# Minibinder recognition of a DUF4399 domain

A leucine on a surface loop marks this site on a DUF4399 domain-containing protein from Oxalobacteraceae. Around it, further loops and a short strand offer methionines, histidines and backbone groups to a 90-residue helical minibinder.

Target sequence: MTPLASRLIQTLFCSAVLLASAASVTSAARAAEPSVSFTAPMDGATVTSPFDVKFAVSGMEIKPLGDMTPNTGHHHLLINAGPIPKGAPIPMDDTHLHYGKGQTEAKITLPPGKYALTMQFGDGAHQSYGPAMSKTINITVK

Starting binder: NEIERRRRELIKELKELYEEIEKNKGKFSEKLFNLIKRFHELVVKLIRKKGKLVVDMLEDFVLTLKRAKEGKNMEEFMRKIIPQVATAIQ

Co-folded model of the target and the binder:
């Protein structure tokens, strides 16, 4: 048992990895993880009510509520609430707003104060895609 | 007020949509129509309540019935959403 036999196997795998590295470069660009983001407001922003909130999704498609197509859904805005576990229903209350027509922006009114805004992507039946498909920003309303 | 006006408009639209679906029930599978009936029963309980949250939920119900009337396959959605709505109404 020699390090040379292990090195030869690694060398052959490295050569295959180099050829796969060219494919991996293209695969890595193709395999970027799905995500959600706020395009407004910026994290840390100070705003006055009413203010615009704008959402973006990458790697999944927006569809209206009731469309159960895999890897599709719509946005939920959670006010001072954290991400919802994958597969769990997103609550329906005053702090869990949803945009079931596929809206990507809304005008929000909040009293003066500090807020954590979480954007959560959910499927057509409001089931969460989990924390990986969420984004939290902190804002101040004056 | 504007919230109550919108609530009444949505209730009227829901009634009209449900009546049209019921009149045309033969266009739906028996299973899907029975889910629509259960969904509508929850809507009837919801309309006894007031406020902005109720208006937002009624907006969703109108969209749901419109999609069902358009022939969208709503069976899986209805099975999943009915328990969620029942919990939210409590």
């Amino acid at each position: 048992m020699t390090p040379l036999a292990s090195r030869l196997i690694q060398t052959l795998f490295c050569s295959a990895v180099l050829l796969a590295s060219a494919a991996s470069v293209t695969s890595a660009a193709r395999a970027a993880e799905p995500s959600v983001s706020f395009t407004a407001p910026m994290d840390g922003a100070t705003v006055t009510s009413p203010f615009d909130v704008k959402f973006a999704v990458s790697g999944m498609e927006i569809k209206p509520l009731g469309d159960m197509t895999p890897n599709t859904g719509h946005h939920h805005l959670l006010i001072n609430a954290g991400p919802i576990p994958k597969g769990a229903p997103i609550p329906m209350d005053d702090t869990h707003l949803h945009y079931g027509k596929g809206q990507t922006e809304a005008k929000i009114t909040l009293p003066p104060g500090k807020y954590a805004l979480t954007m959560q992507f959910g499927d057509g039946a409001h089931q969460s895609y989990g924390p990986a498909m969420s984004k939290t920003i902190n804002i101040t309303v004056k | 007020n504007e919230i109550e006006r919108r609530r009444r408009e949505l209730i009227k639209e829901l009634k009209e949509l449900y009546e049209e679906i019921e009149k045309n029930k033969g266009k739906f599978s028996e299973k899907l129509f029975n889910l629509i009936k259960r969904f509508h029963e929850l809507v009837v309980k919801l309309i006894r309540k007031k406020g902005k949250l109720v208006v937002d939920m009624l907006e969703d119900f109108v969209l749901t019935l419109k999609r069902a009337k358009e022939g969208k396959n709503m069976e899986e959605f209805m099975r999943k959403i009915i328990p969620q709505v029942a919990t939210a109404i409590q």

Binder helix 3 meets that leucine, target L65, through D60, L63 and R67. Helix 4 reaches it through F77 and extends across target M68, P89, M92 and the G124–Q127 loop. All structures and changes in binding are computed predictions, unconfirmed by measurement. Each design is compared with the baseline, the best binder so far, and every mutation is in the binder.

## F77->W

Applied to this binder, F77->W is predicted to be detrimental to binding. The phenylalanine lies against target L65, G66, M68, G124 and A125. Tryptophan trades M68 and G124 for H126, while binder Q84 loses its hydrogen bond to the target A125 backbone. The larger ring may disturb the seating of helix 4.

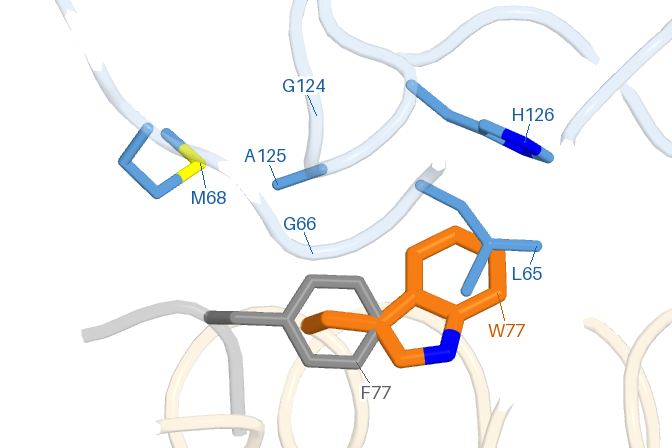
F77->W beside target L65, G66, M68 and G124–H126, with the old side chain gray, the new one orange and target residues blue. These views use one predicted model apiece and draw its polar contacts as dashes; the text follows the consensus of the predictions, so the two can differ.

## M74->L

The M74->L variant is expected to bind about equally well. Both side chains only graze target G66 from the loop between binder helices 3 and 4, so one sizeable hydrophobic residue apparently substitutes for another.

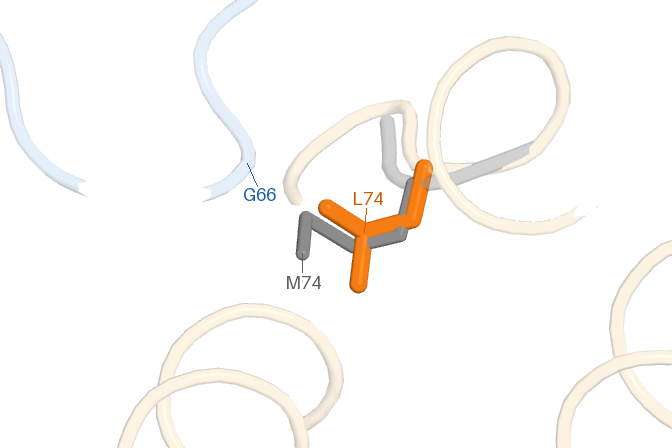
M74->L with target G66.

## F77->Y

For the F77->Y variant, predicted binding persists essentially unchanged. Tyrosine loses target M68 but still rests on L65, G66, G124 and A125. A single six-membered ring seems to fit between these loops better than tryptophan's fused rings.

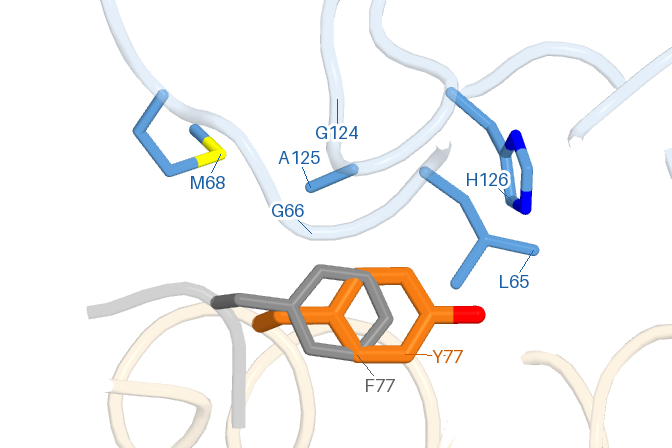
F77->Y among target L65, G66, M68 and G124–H126.

## D60->A

In the model, D60->A likely disfavors complex formation. The aspartate touches target L65 and hydrogen-bonds to H98 on the strand. Alanine keeps only L65, and binder L63 parts from target L65 and K101. Losing both a polar bond and neighboring packing plausibly accounts for the cost.

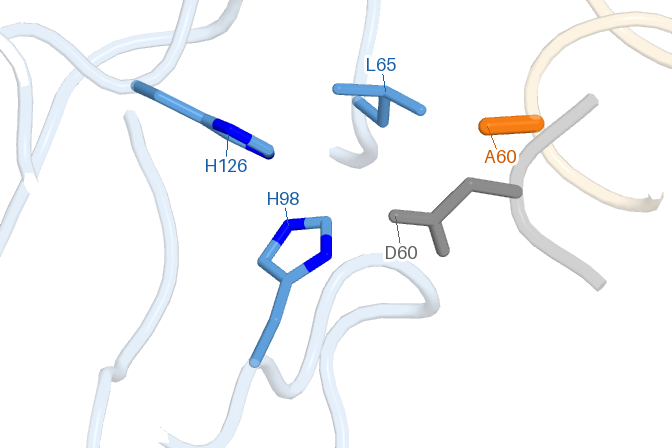
D60->A with target L65, H98 and H126.

## M74->T

M74->T is predicted to be strongly detrimental to binding. The glancing contact with target G66 disappears, as do binder R67's hydrogen bond to the target L65 backbone and binder A88's contact with target M92. Since leucine is tolerated, the short, polar, beta-branched threonine may fail to support the loop joining the helices.

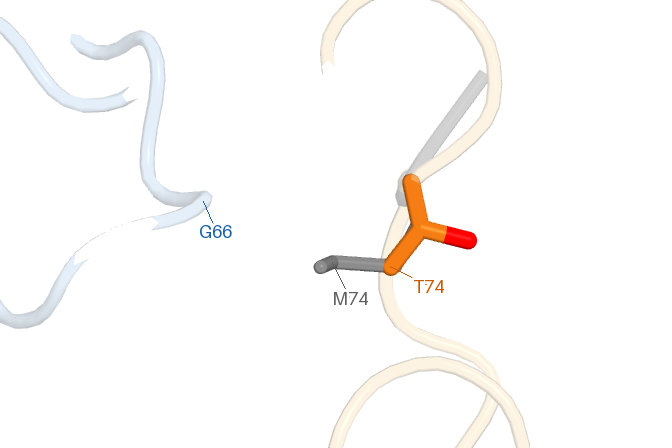
M74->T near target G66.

## I81->L

The I81->L variant is expected to bind far worse. Isoleucine on helix 4 rests against target H126, whereas leucine only brushes H126 and M92. Binder E76 and F77 also lose target M68. The two residues are isomers, so shape probably matters here beyond hydrophobicity.

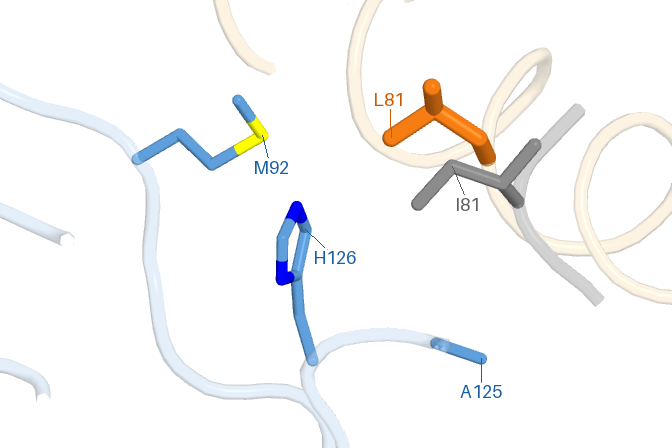
I81->L with target M92, A125 and H126.

## E76->F

For the E76->F variant, computed binding stays about level. On helix 4, phenylalanine retains glutamate's contact with target M68 and adds A125. Binder M57, R67 and M74 gain packing, but D60 loses target H98 and F77 loses target M68. Gains and losses may cancel.

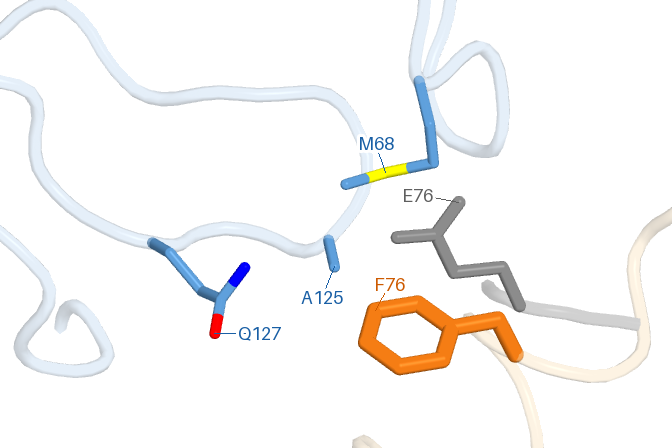
E76->F beside target M68, A125 and Q127.

## E76->W

E76->W is predicted to disfavor complex formation strongly. Tryptophan reaches target M68 and A125, just as phenylalanine does, so the contacts do not explain the penalty. Its extra bulk is a possible cause.

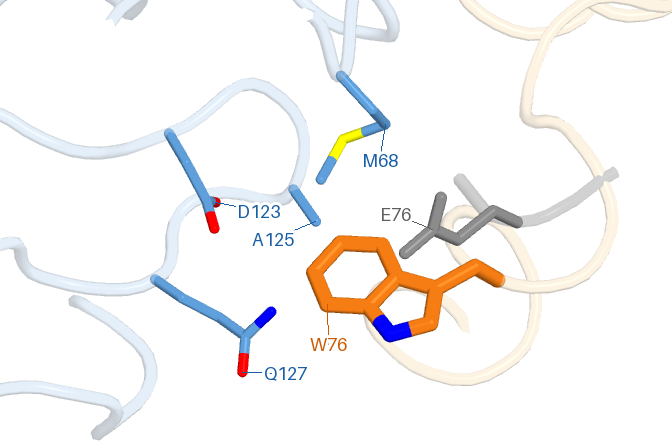
E76->W with target M68, D123, A125 and Q127.

## E76->K

Applied to this binder, E76->K is predicted to be neutral for binding. Lysine still lies against target M68, while packing on target M92 passes from binder A88 to M57 and F61. The tolerated charge reversal suggests that M68 meets mainly the side chain's aliphatic stem.

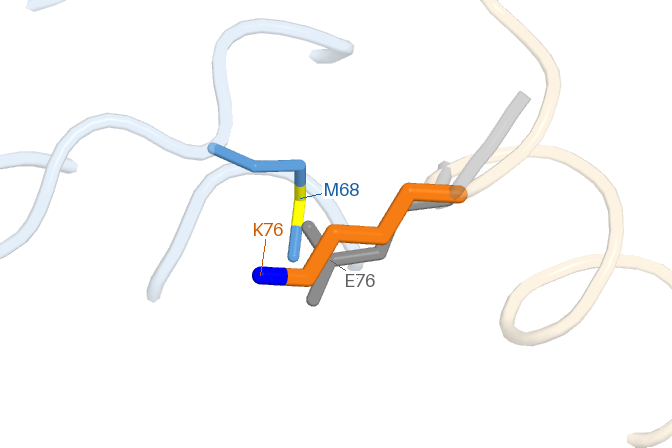
E76->K next to target M68.

## Q84->N

The Q84->N variant probably binds about equally well, as modelled. The shorter amide on helix 4 keeps target P89 but loses the hydrogen bond to the A125 backbone. That bond may be dispensable, or offset by a new contact between binder M57 and target M92.

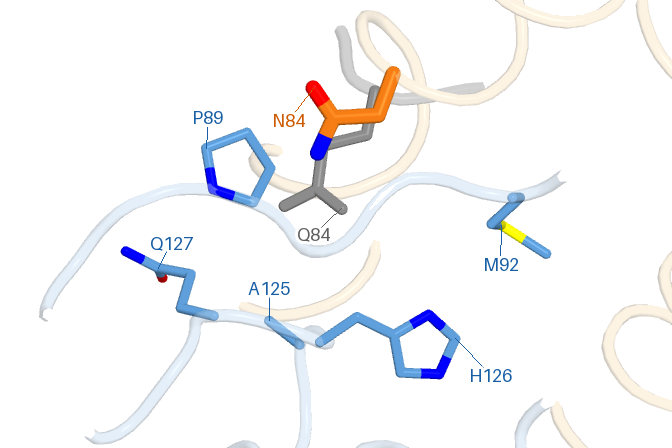
Q84->N with target P89, M92 and A125–Q127.

## E59->M

For the E59->M variant, predicted binding deteriorates. The helix 3 glutamate lies just within reach of target K101, while methionine finds no lasting partner. The binder shifts, and its D60 exchanges the hydrogen bond to target H98 for a salt bridge with K101. Glutamate's charge may help hold the helix in register.

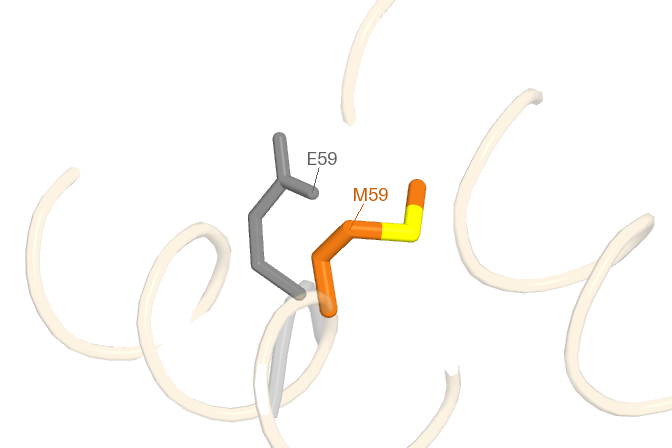
E59->M, with the old binder superimposed on the new pose.

## D60->L

D60->L likely disfavors formation of the modelled complex. Like alanine, leucine keeps target L65 and loses H98. Binder R67 also loses its hydrogen bond to the target backbone. Neither a small nor a large hydrophobic group replaces aspartate, which suggests that its polarity matters.

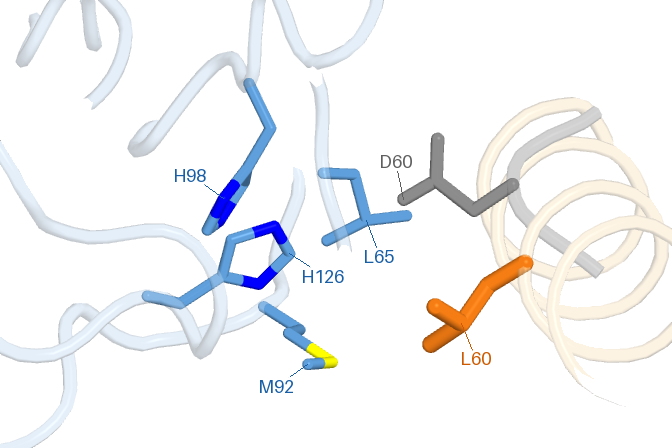
D60->L among target L65, M92, H98 and H126.

## R67->G

R67->G is predicted to be detrimental to binding. Arginine donates a hydrogen bond to the target L65 backbone, and glycine has no side chain to span the gap. Glycine's flexibility may also loosen helix 3.

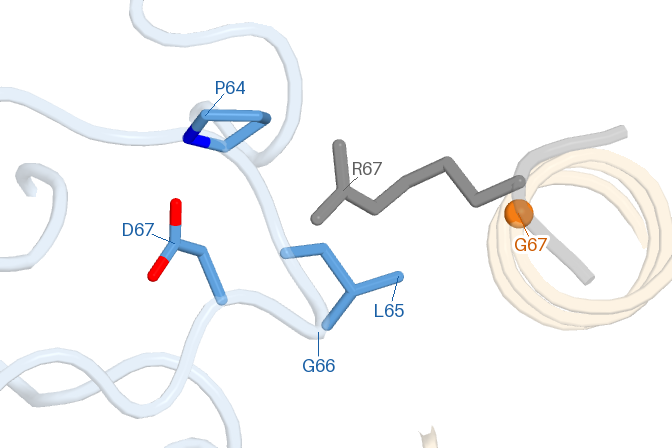
R67->G beside target P64, L65, G66 and D67.

## V85->M

The V85->M variant is expected to bind about as well as the baseline. Methionine on helix 4 settles against target M92, which valine only skims. Meanwhile binder D60 loses target H98, and binder D56 bonds to that histidine's backbone, apparently an even exchange. The starting binder remains the baseline.

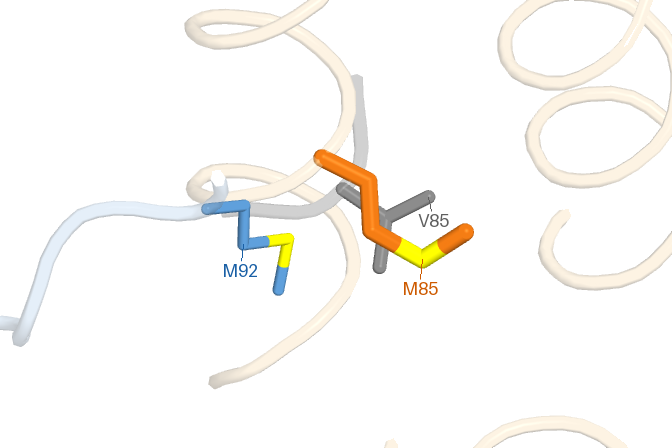
V85->M with target M92.

## N73->V

For the N73->V variant, predicted binding improves. Neither residue at this loop position makes a persistent target contact. Elsewhere, binder F61 gains target M92 and binder L53 leaves target D93. The benefit is presumably indirect, perhaps through valine restricting the loop's conformation. This design becomes the baseline.

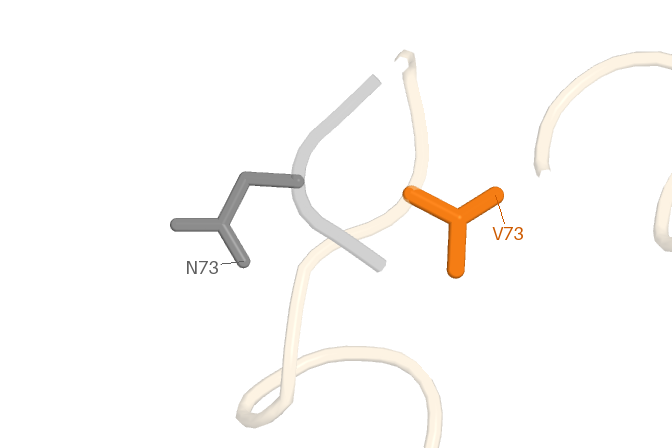
N73->V, with the old binder overlaid on the new pose.

## K72->D

Added to N73->V, K72->D is predicted to disfavor complex formation. The loop lysine grazes target G66, and aspartate loses even that. So faint a contact explains little, although reversed charge or altered loop geometry could contribute.

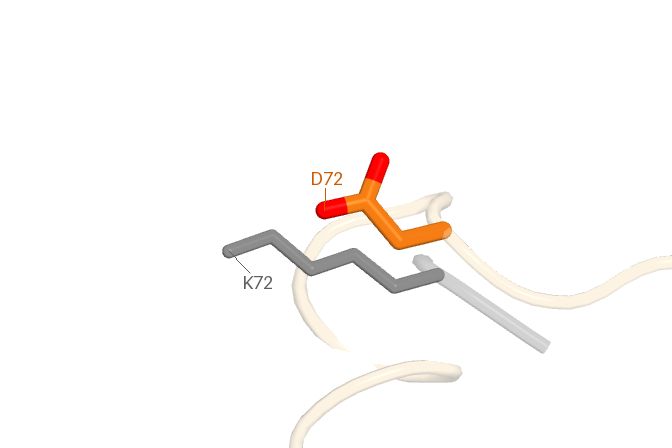
Close-up of K72->D.

## K80->Q

Applied to the baseline, K80->Q is predicted to be detrimental to binding. Lysine on helix 4 lies along target A125 and Q127. Glutamine keeps A125 and hydrogen-bonds to Q127. The new bond, formed in competition with water, may not repay the loss of lysine's long stem or charge.

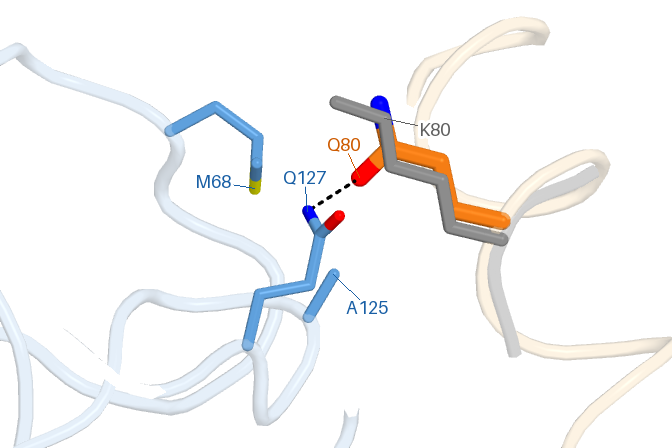
K80->Q with target M68, A125 and Q127.

## V54->S

The V54->S variant is expected to bind better. The loop valine brushes target D93, and serine instead brushes D94. Binder D56 gains a hydrogen bond to target H98, and binder R67 and K80 gain packing on target L65 and M68 respectively, although binder D60 leaves L65. A small hydroxyl group may suit this acidic loop and let the helices resettle. The mutation is kept.

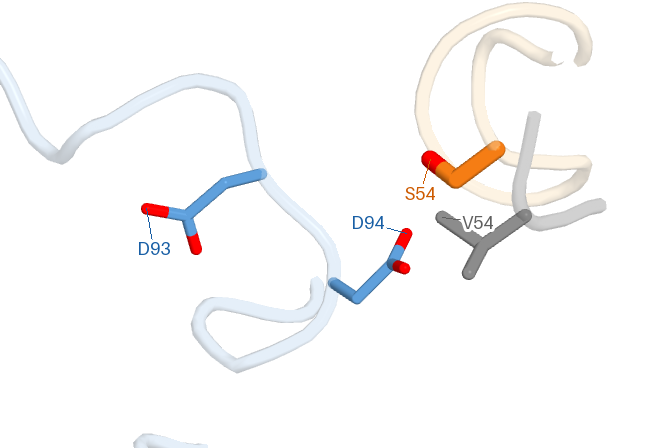
V54->S beside target D93 and D94.

## N73->V/V54->S

The best design overall carries N73->V/V54->S and is predicted to bind far better than the starting binder.

Final binder: NEIERRRRELIKELKELYEEIEKNKGKFSEKLFNLIKRFHELVVKLIRKKGKLSVDMLEDFVLTLKRAKEGKVMEEFMRKIIPQVATAIQ

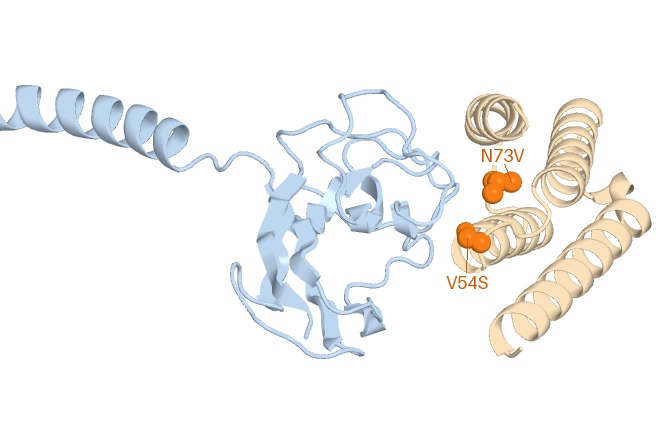
The whole final complex, with the target pale blue, the binder pale orange and the side chains of N73->V/V54->S as orange spheres.

Its interface is predicted with confidence. On binder helix 3, D56 hydrogen-bonds to target H98, D60 to target H126 and R67 to the target L65 backbone, while L63 lies across target L65, G100 and K101. On helix 4, E76, F77 and K80 surround target M68, and Q84 bonds to the target A125 backbone. Binder M57, F61, Q84, V85 and A88 enclose target M92.

## What the target wants

The predictions favor hydrophobic cover for target L65, M68 and M92, with polar partners for the histidines and loop backbones. On the binder, that means a single aromatic ring at 77, isoleucine at 81, aspartates at 56 and 60, glutamate at 59, arginine at 67 and lysine at 80. In the binder's loops, they favor serine at 54, lysine at 72, valine at 73 and methionine or leucine at 74. Positions 76, 84 and 85 allow some variation.

The largest predicted penalties come from threonine at 74, tryptophan at 76 and leucine at 81. The predictions also argue against tryptophan at 77, and against removing or reversing the charges at 59, 60, 67, 72 and 80.